Designing a minibinder for a DUF507 protein

Our target is a DUF507 domain-containing protein from Desulfuromonadales: MRLNDEQIIRLANGVFDALSRSGQMTLKAEQGLVVARLAETIREDLAGEQGLDEEARKLLDAHLAKAPPGVDRQKLFIMIKQKLAQERGIEL

We start from this 88-residue helical binder: MSEDKANLDKVLAFIKIFLKKARRYQKEGFSFEEAVEKAKKEFEEYIEEVKKASGGSDSEEAKRYFSLMEIVKDVIVSEFKKQLKENQ

Structure prediction before any mutation:
Amino acid sequence: MRLNDEQIIRLANGVFDALSRSGQMTLKAEQGLVVARLAETIREDLAGEQGLDEEARKLLDAHLAKAPPGVDRQKLFIMIKQKLAQERGIEL
Amino acid sequence: MSEDKANLDKVLAFIKIFLKKARRYQKEGFSFEEAVEKAKKEFEEYIEEVKKASGGSDSEEAKRYFSLMEIVKDVIVSEFKKQLKENQ
Repeated sequence: MRLNDEQIIRLANGVFDALSRSGQMTLKAEQGLVVARLAETIREDLAGEQGLDEEARKLLDAHLAKAPPGVDRQKLFIMIKQKLAQERGIEL
Repeated sequence: MSEDKANLDKVLAFIKIFLKKARRYQKEGFSFEEAVEKAKKEFEEYIEEVKKASGGSDSEEAKRYFSLMEIVKDVIVSEFKKQLKENQ
């Protein structure tokens, strides 16, 4: 899933506006800080998994170049991705 | 005041849960639009599961918790539908 910065910011603002209208958020003087925290959290969550997938694919290609025929690509990709996530504290 | 921070933390967790469900469907080969719709349905089921786990509680705290889940679901779905129209 890919969202650009404009899409992430619109989502963050939409969440803040809905919380404010429902009475779930009362500190309007902190609106900019709350929206920034929402946007940063969303961005980091998406980038962490995207970066993990891309790096796992690069390592997979390197392993397959040396692997014997018949290696299960999907199983190996999953194992590499899980190892990278554990090393980086990213929850899948 | 600390209630605003607690609500924000719950909202952030719910956003991550929804986005994780949508990403999972995309990995299964569903389009962006299909993944969002499936994530919406799965998130609605998640809300019902939480209600069952709470024993059907009608406390103000429980009502607020479910309201935050609904807000997150509705906003994400609405924003992604807008983005689909802009890209088509």

The site is a mostly helical surface. Its nonpolar stretch includes target Leu11, Val15, Leu19, Leu38 and Ile42, with charged residues such as Arg10, Arg37, Asp45, Glu49 and Lys81 nearby. The binder meets it mainly through its first and third helices. Every structure and binding effect here is computed, and none is measured. Each round mutates the best design so far, which we call the reference.

Round 1. With R64A and E79N in place, the target is predicted to be engaged about as well as by the reference. Both positions are in the binder's third helix. Ala64 only grazes target Gln24, where arginine rested. Asn79 keeps the contact with target Leu11 and hydrogen-bonds to the backbone of target Arg10, so the acid at 79 seems replaceable.

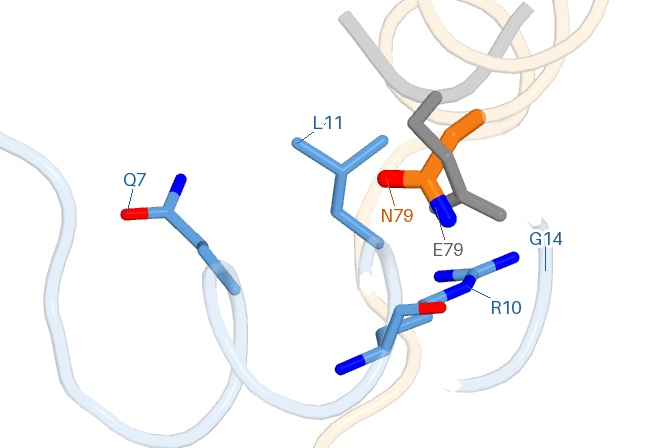
E79N beside target Gln7, Arg10, Leu11 and Gly14, with the old side chain gray, the new one orange and target residues blue. Throughout, dashed lines are the polar contacts of just the one model drawn; the text follows the consensus of the predictions, so the two can differ.

Round 2. The I76A and F80Y variant looks, in the model, like a worse binder than the reference. In the third helix, Ala76 hardly reaches target Leu11, which isoleucine covered. Tyr80 lies against target Met1 and Leu3, as phenylalanine did. Lost nonpolar contact is a likely cause, though the added hydroxyl could also cost something.

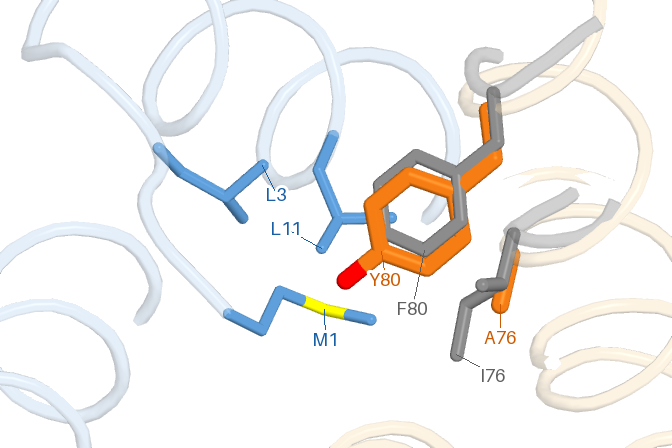
F80Y and I76A with target Met1, Leu3 and Leu11.

Round 3. What L12Q and Q26E do, basically, is leave predicted binding as it was. In the first helix, Leu12 lies across target Arg37, Leu38 and Thr41. Glutamine keeps only Thr41, but hydrogen-bonds to it, which may compensate. Glu26 preserves glutamine's hydrogen bond to the backbone of target Met1.

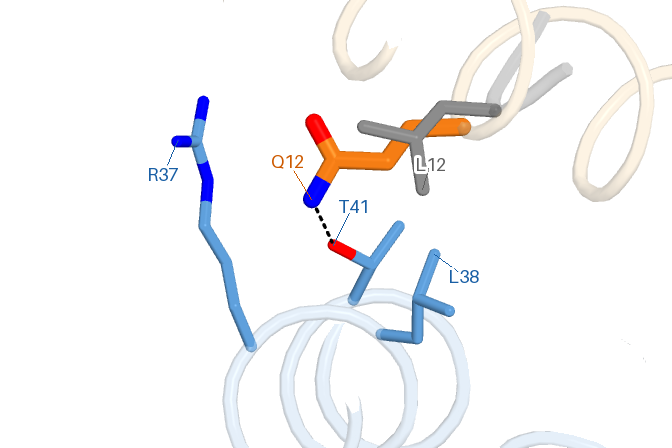
L12Q with target Arg37, Leu38 and Thr41.

Round 4. Introduce R23Q and F80S, and what you get is a decline in computed binding. Gln23, in the first helix, still touches target Met1, Leu46 and Glu49, but lacks the charge for arginine's salt bridges to target Asp45 and Glu49. Little Ser80 lets go of target Met1 and Leu3. Either loss could be responsible.

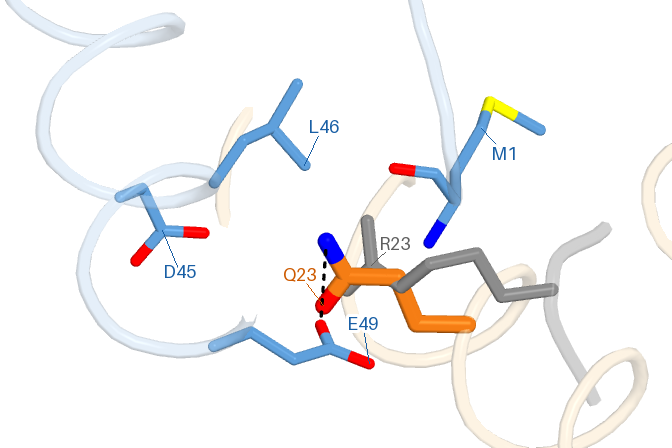
R23Q with target Met1, Asp45, Leu46 and Glu49.

Round 5. Now a binder with L19Y and R23H: a weaker predicted hit than the reference. The binder's Leu19, in the first helix, only skims the target, whereas tyrosine reaches target Leu3, Ile8 and Ile42 and hydrogen-bonds to the backbone of Asn4. His23 keeps just target Leu46. New salt bridges form elsewhere, but apparently do not make up for arginine's.

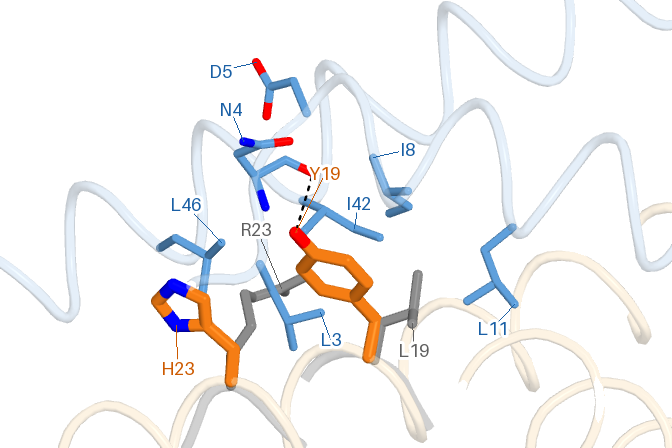
R23H and L19Y near target Leu3, Asn4, Ile8, Ile42 and Leu46, with the old binder laid onto the new pose.

Round 6. Take Q26E with R64F, and the predicted consequence for complex formation is no real difference. Glu26 again holds the backbone of target Met1, and Phe64 leans on target Gln24 as arginine did. An aromatic ring seems to offer little extra against that polar loop residue.

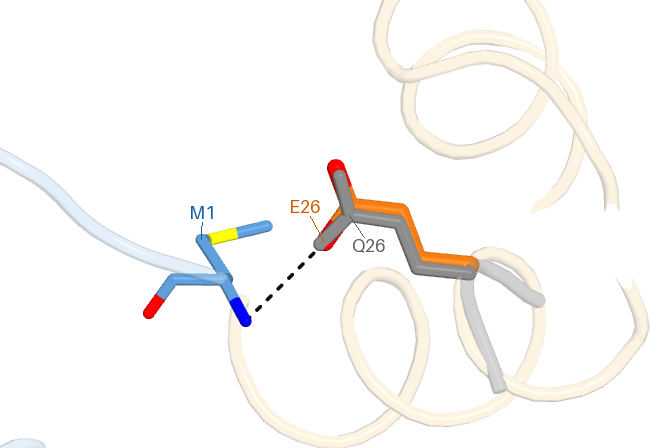
Q26E beside target Met1.

Round 7. With K20F and R23F in place, the modelled target is engaged less well than by the reference. Lys20, in the first helix, hydrogen-bonds to the backbone of target Leu92, while phenylalanine finds no lasting partner. Phe23 touches target Glu49 without a salt bridge, and the whole binder shifts. Uncharged rings seem poorly suited to this acidic region.

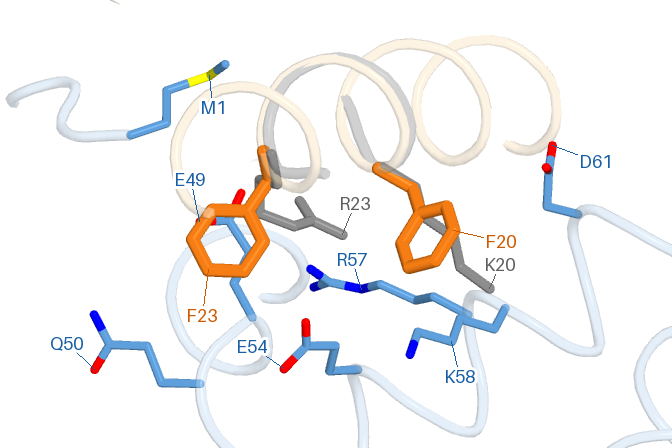
R23F and K20F with target residues including Met1, Glu49, Gln50 and Glu54, the old binder laid onto the new pose.

Round 8. The K27R and Q83M variant looks like a better binder than the reference in the prediction. Arg27, in the first helix, keeps lysine's salt bridge to target Glu49 and its awkward closeness to positive target Lys81. Met83, in the third, rests on target Gln7 without glutamine's hydrogen bond. These contacts do not readily explain the gain. We carry both mutations into the new reference.

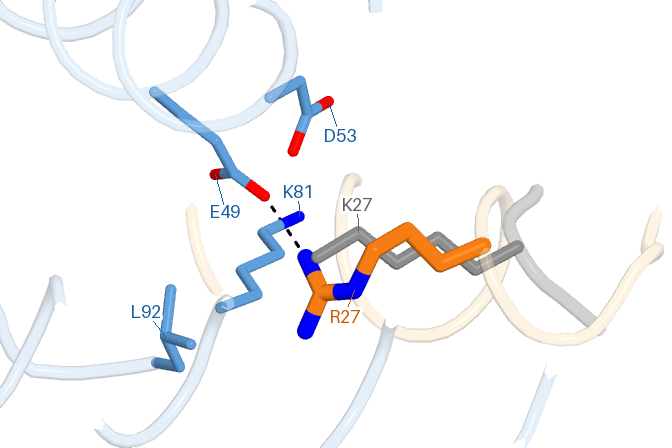
K27R with target Glu49, Asp53, Lys81 and Leu92.

Round 9. What A22Y and R23F do is sharply reduce predicted binding. In the first helix, Ala22 just brushes target Met1, and tyrosine hydrogen-bonds to its backbone, but binder Gln26 loses its own bond there. Phe23 contacts target Leu46 and Glu49, leaving arginine's salt bridges behind, which probably contributes to the drop.

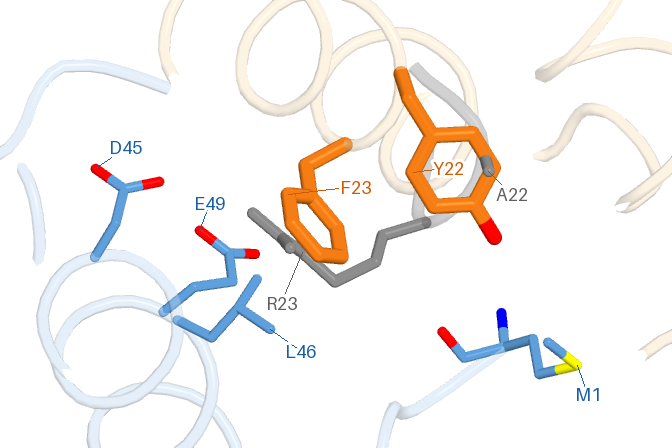
R23F and A22Y with target Met1, Asp45, Leu46 and Glu49.

Round 10. Introduce K5E and L12Q, and you get essentially no shift in computed binding. Near the start of the first helix, Lys5 has no regular partner, and glutamate only approaches target Arg37. Gln12 gives up target Leu38 but hydrogen-bonds to Arg37 and Thr41, polar neighbors that suit an amide.

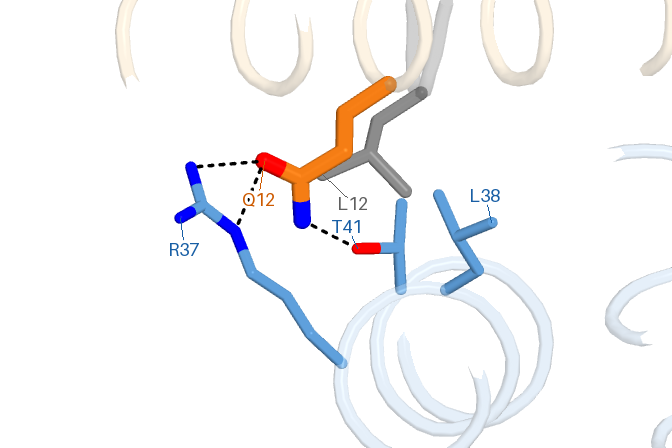
L12Q beside target Arg37, Leu38 and Thr41.

Round 11. Next, a binder with K20R and R64K: a predicted hit comparable to the reference. Lys20 already pairs with target Glu91 in this reference. Arginine keeps that pairing, hydrogen-bonds to the Glu91 backbone and adds a salt bridge to target Asp45. Position 64 stays at the fringe of target Gln24. The extra polar contacts bring no evident benefit.

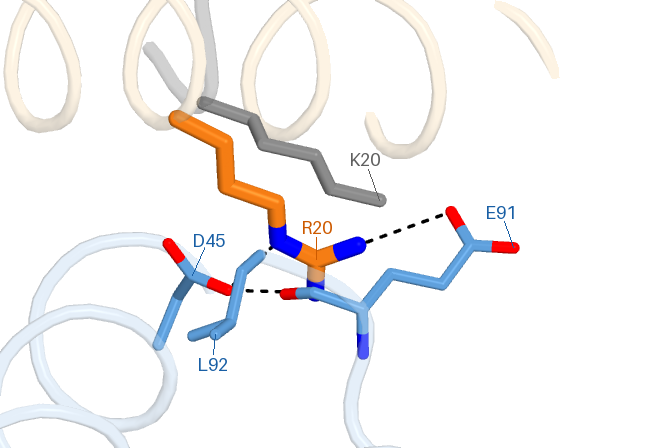
K20R with target Asp45, Glu91 and Leu92.

Round 12. For L12Q with V75T, the expected effect on complex formation is about nil. Gln12 again trades leucine's broad contact for a hydrogen bond to target Thr41. In the third helix, Thr75 sits on target Gly14 and Val15 just as valine did, presumably because their branched shapes are so alike.

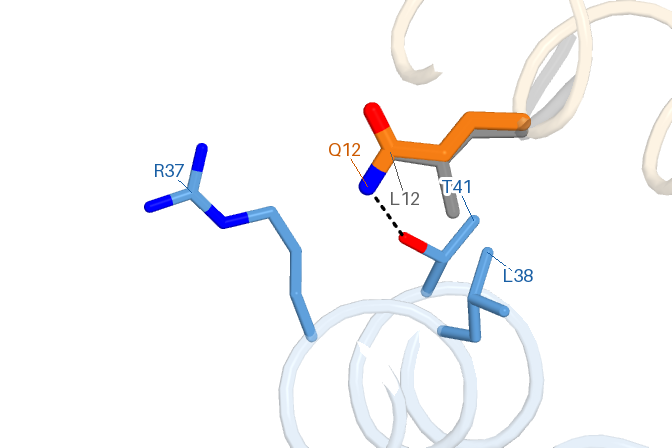
L12Q alongside target Arg37, Leu38 and Thr41.

Round 13. With A22Q and R23F in place, the target is predicted to be engaged far less well than by the reference. Gln22 loses even alanine's slight touch on target Met1, and binder Gln26 loses its hydrogen bond there. Phe23 retains only target Glu49, with no charge pairing. The resemblance to round 9 points toward Arg23, although crowding at 22 could matter too.

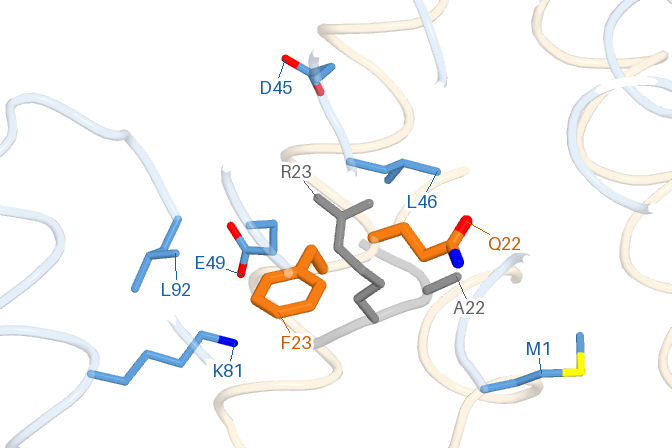
R23F and A22Q with target Met1, Asp45, Leu46, Glu49, Lys81 and Leu92.

Round 14. The L8H and R23Q variant looks like a far worse binder than the reference in the model. Leu8, in the first helix, nestles against target Met25, Val34 and Leu38, and the more polar histidine loses Leu38. Gln23 keeps only target Met1. Weaker nonpolar contact and missing salt bridges may both play a part.

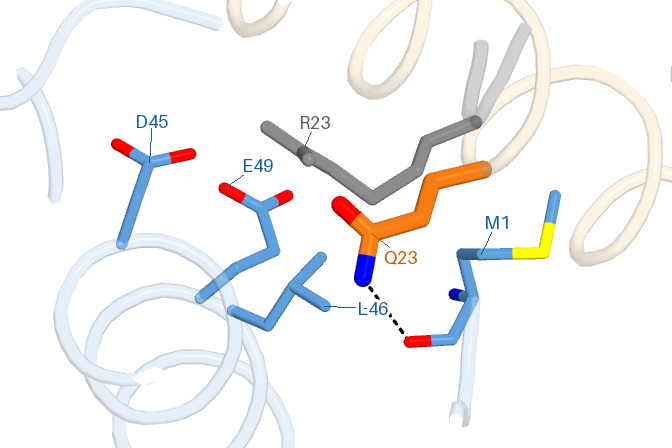
R23Q beside target Met1, Asp45, Leu46 and Glu49.

Round 15. What L8I and L19K do is greatly reduce computed binding. The complex cannot be placed reliably, so we cannot read the new contacts. Isoleucine branches closer to the backbone and might fit Leu8's place poorly. Lysine might push a charge toward nonpolar target Ile42 and Leu46, which the binder's Leu19 skims. Both explanations are tentative.

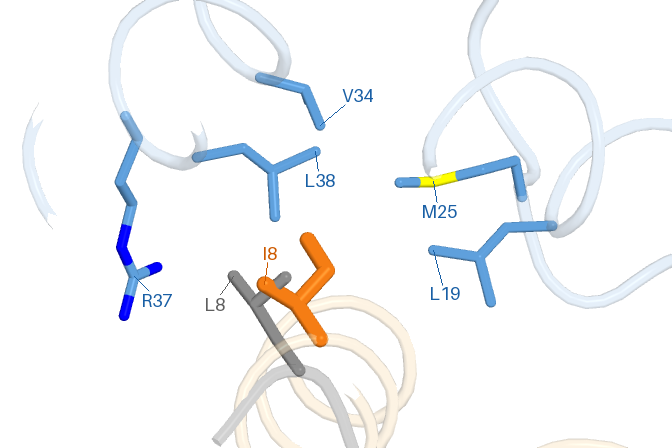
L8I with target Leu19, Met25, Val34, Arg37 and Leu38.

Round 16. Introduce R27D and M83I, and you get an improvement in predicted binding. Reversing the charge at 27 gives up the salt bridge to target Glu49 and creates one to target Lys81, previously a like-charged neighbor. Asp27 also contacts target Phe77 and makes a backbone hydrogen bond with Gln74, despite lying near acidic Glu49 and Asp53. Ile83 stays on target Gln7. The new partners at 27 plausibly help, but we cannot separate the two mutations. Both are kept.

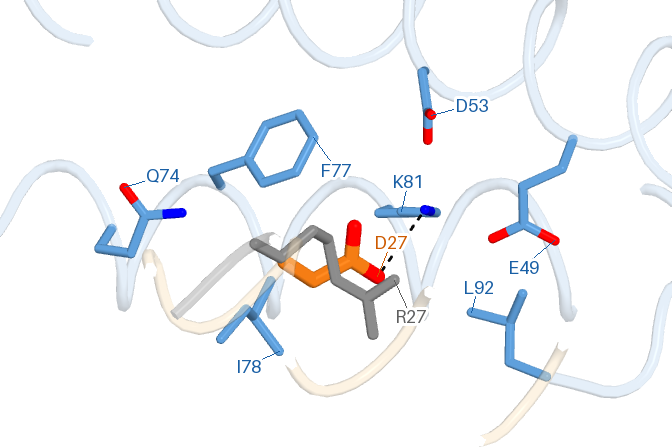
R27D with target Glu49, Asp53, Gln74, Phe77, Ile78, Lys81 and Leu92.

That gives us the best design overall, with K27D and Q83I relative to the start. It is predicted to bind far better than the starting design, with a confidently modelled interface: MSEDKANLDKVLAFIKIFLKKARRYQDEGFSFEEAVEKAKKEFEEYIEEVKKASGGSDSEEAKRYFSLMEIVKDVIVSEFKKILKENQ

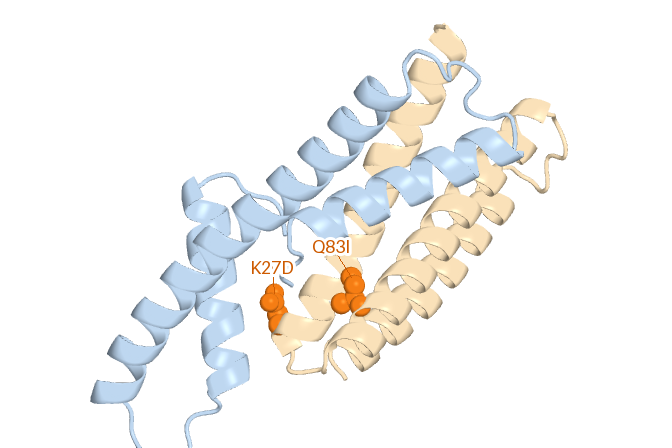
The final complex, with the target pale blue, the binder pale orange and side chains that differ from the start as orange spheres.

So what does this target want? The predictions favor a nonpolar core, with binder Leu8 against target Val34 and Leu38, Val11 against target Leu19, and Ile15 against target Val15 and Ile42. They also favor keeping Phe80 over target Met1 and Leu3, along with Ile76. Around that core, they favor binder Arg23 paired with target Asp45 and Glu49. Every variant replacing it fares worse, though each carries a second mutation.

The best model has aspartate at binder position 27 facing target Lys81, while binder Arg24 pairs with target Glu49, and it has nonpolar isoleucine at 83 against target Gln7. There seems to be room for glutamine at binder position 12, arginine at 20, glutamate at 26, threonine at 75, asparagine at 79 and varied side chains at 64. The predictions argue against removing the charge at 23 or shrinking 76 and 80, and they suggest caution with substitutions at 8, 19 and 22.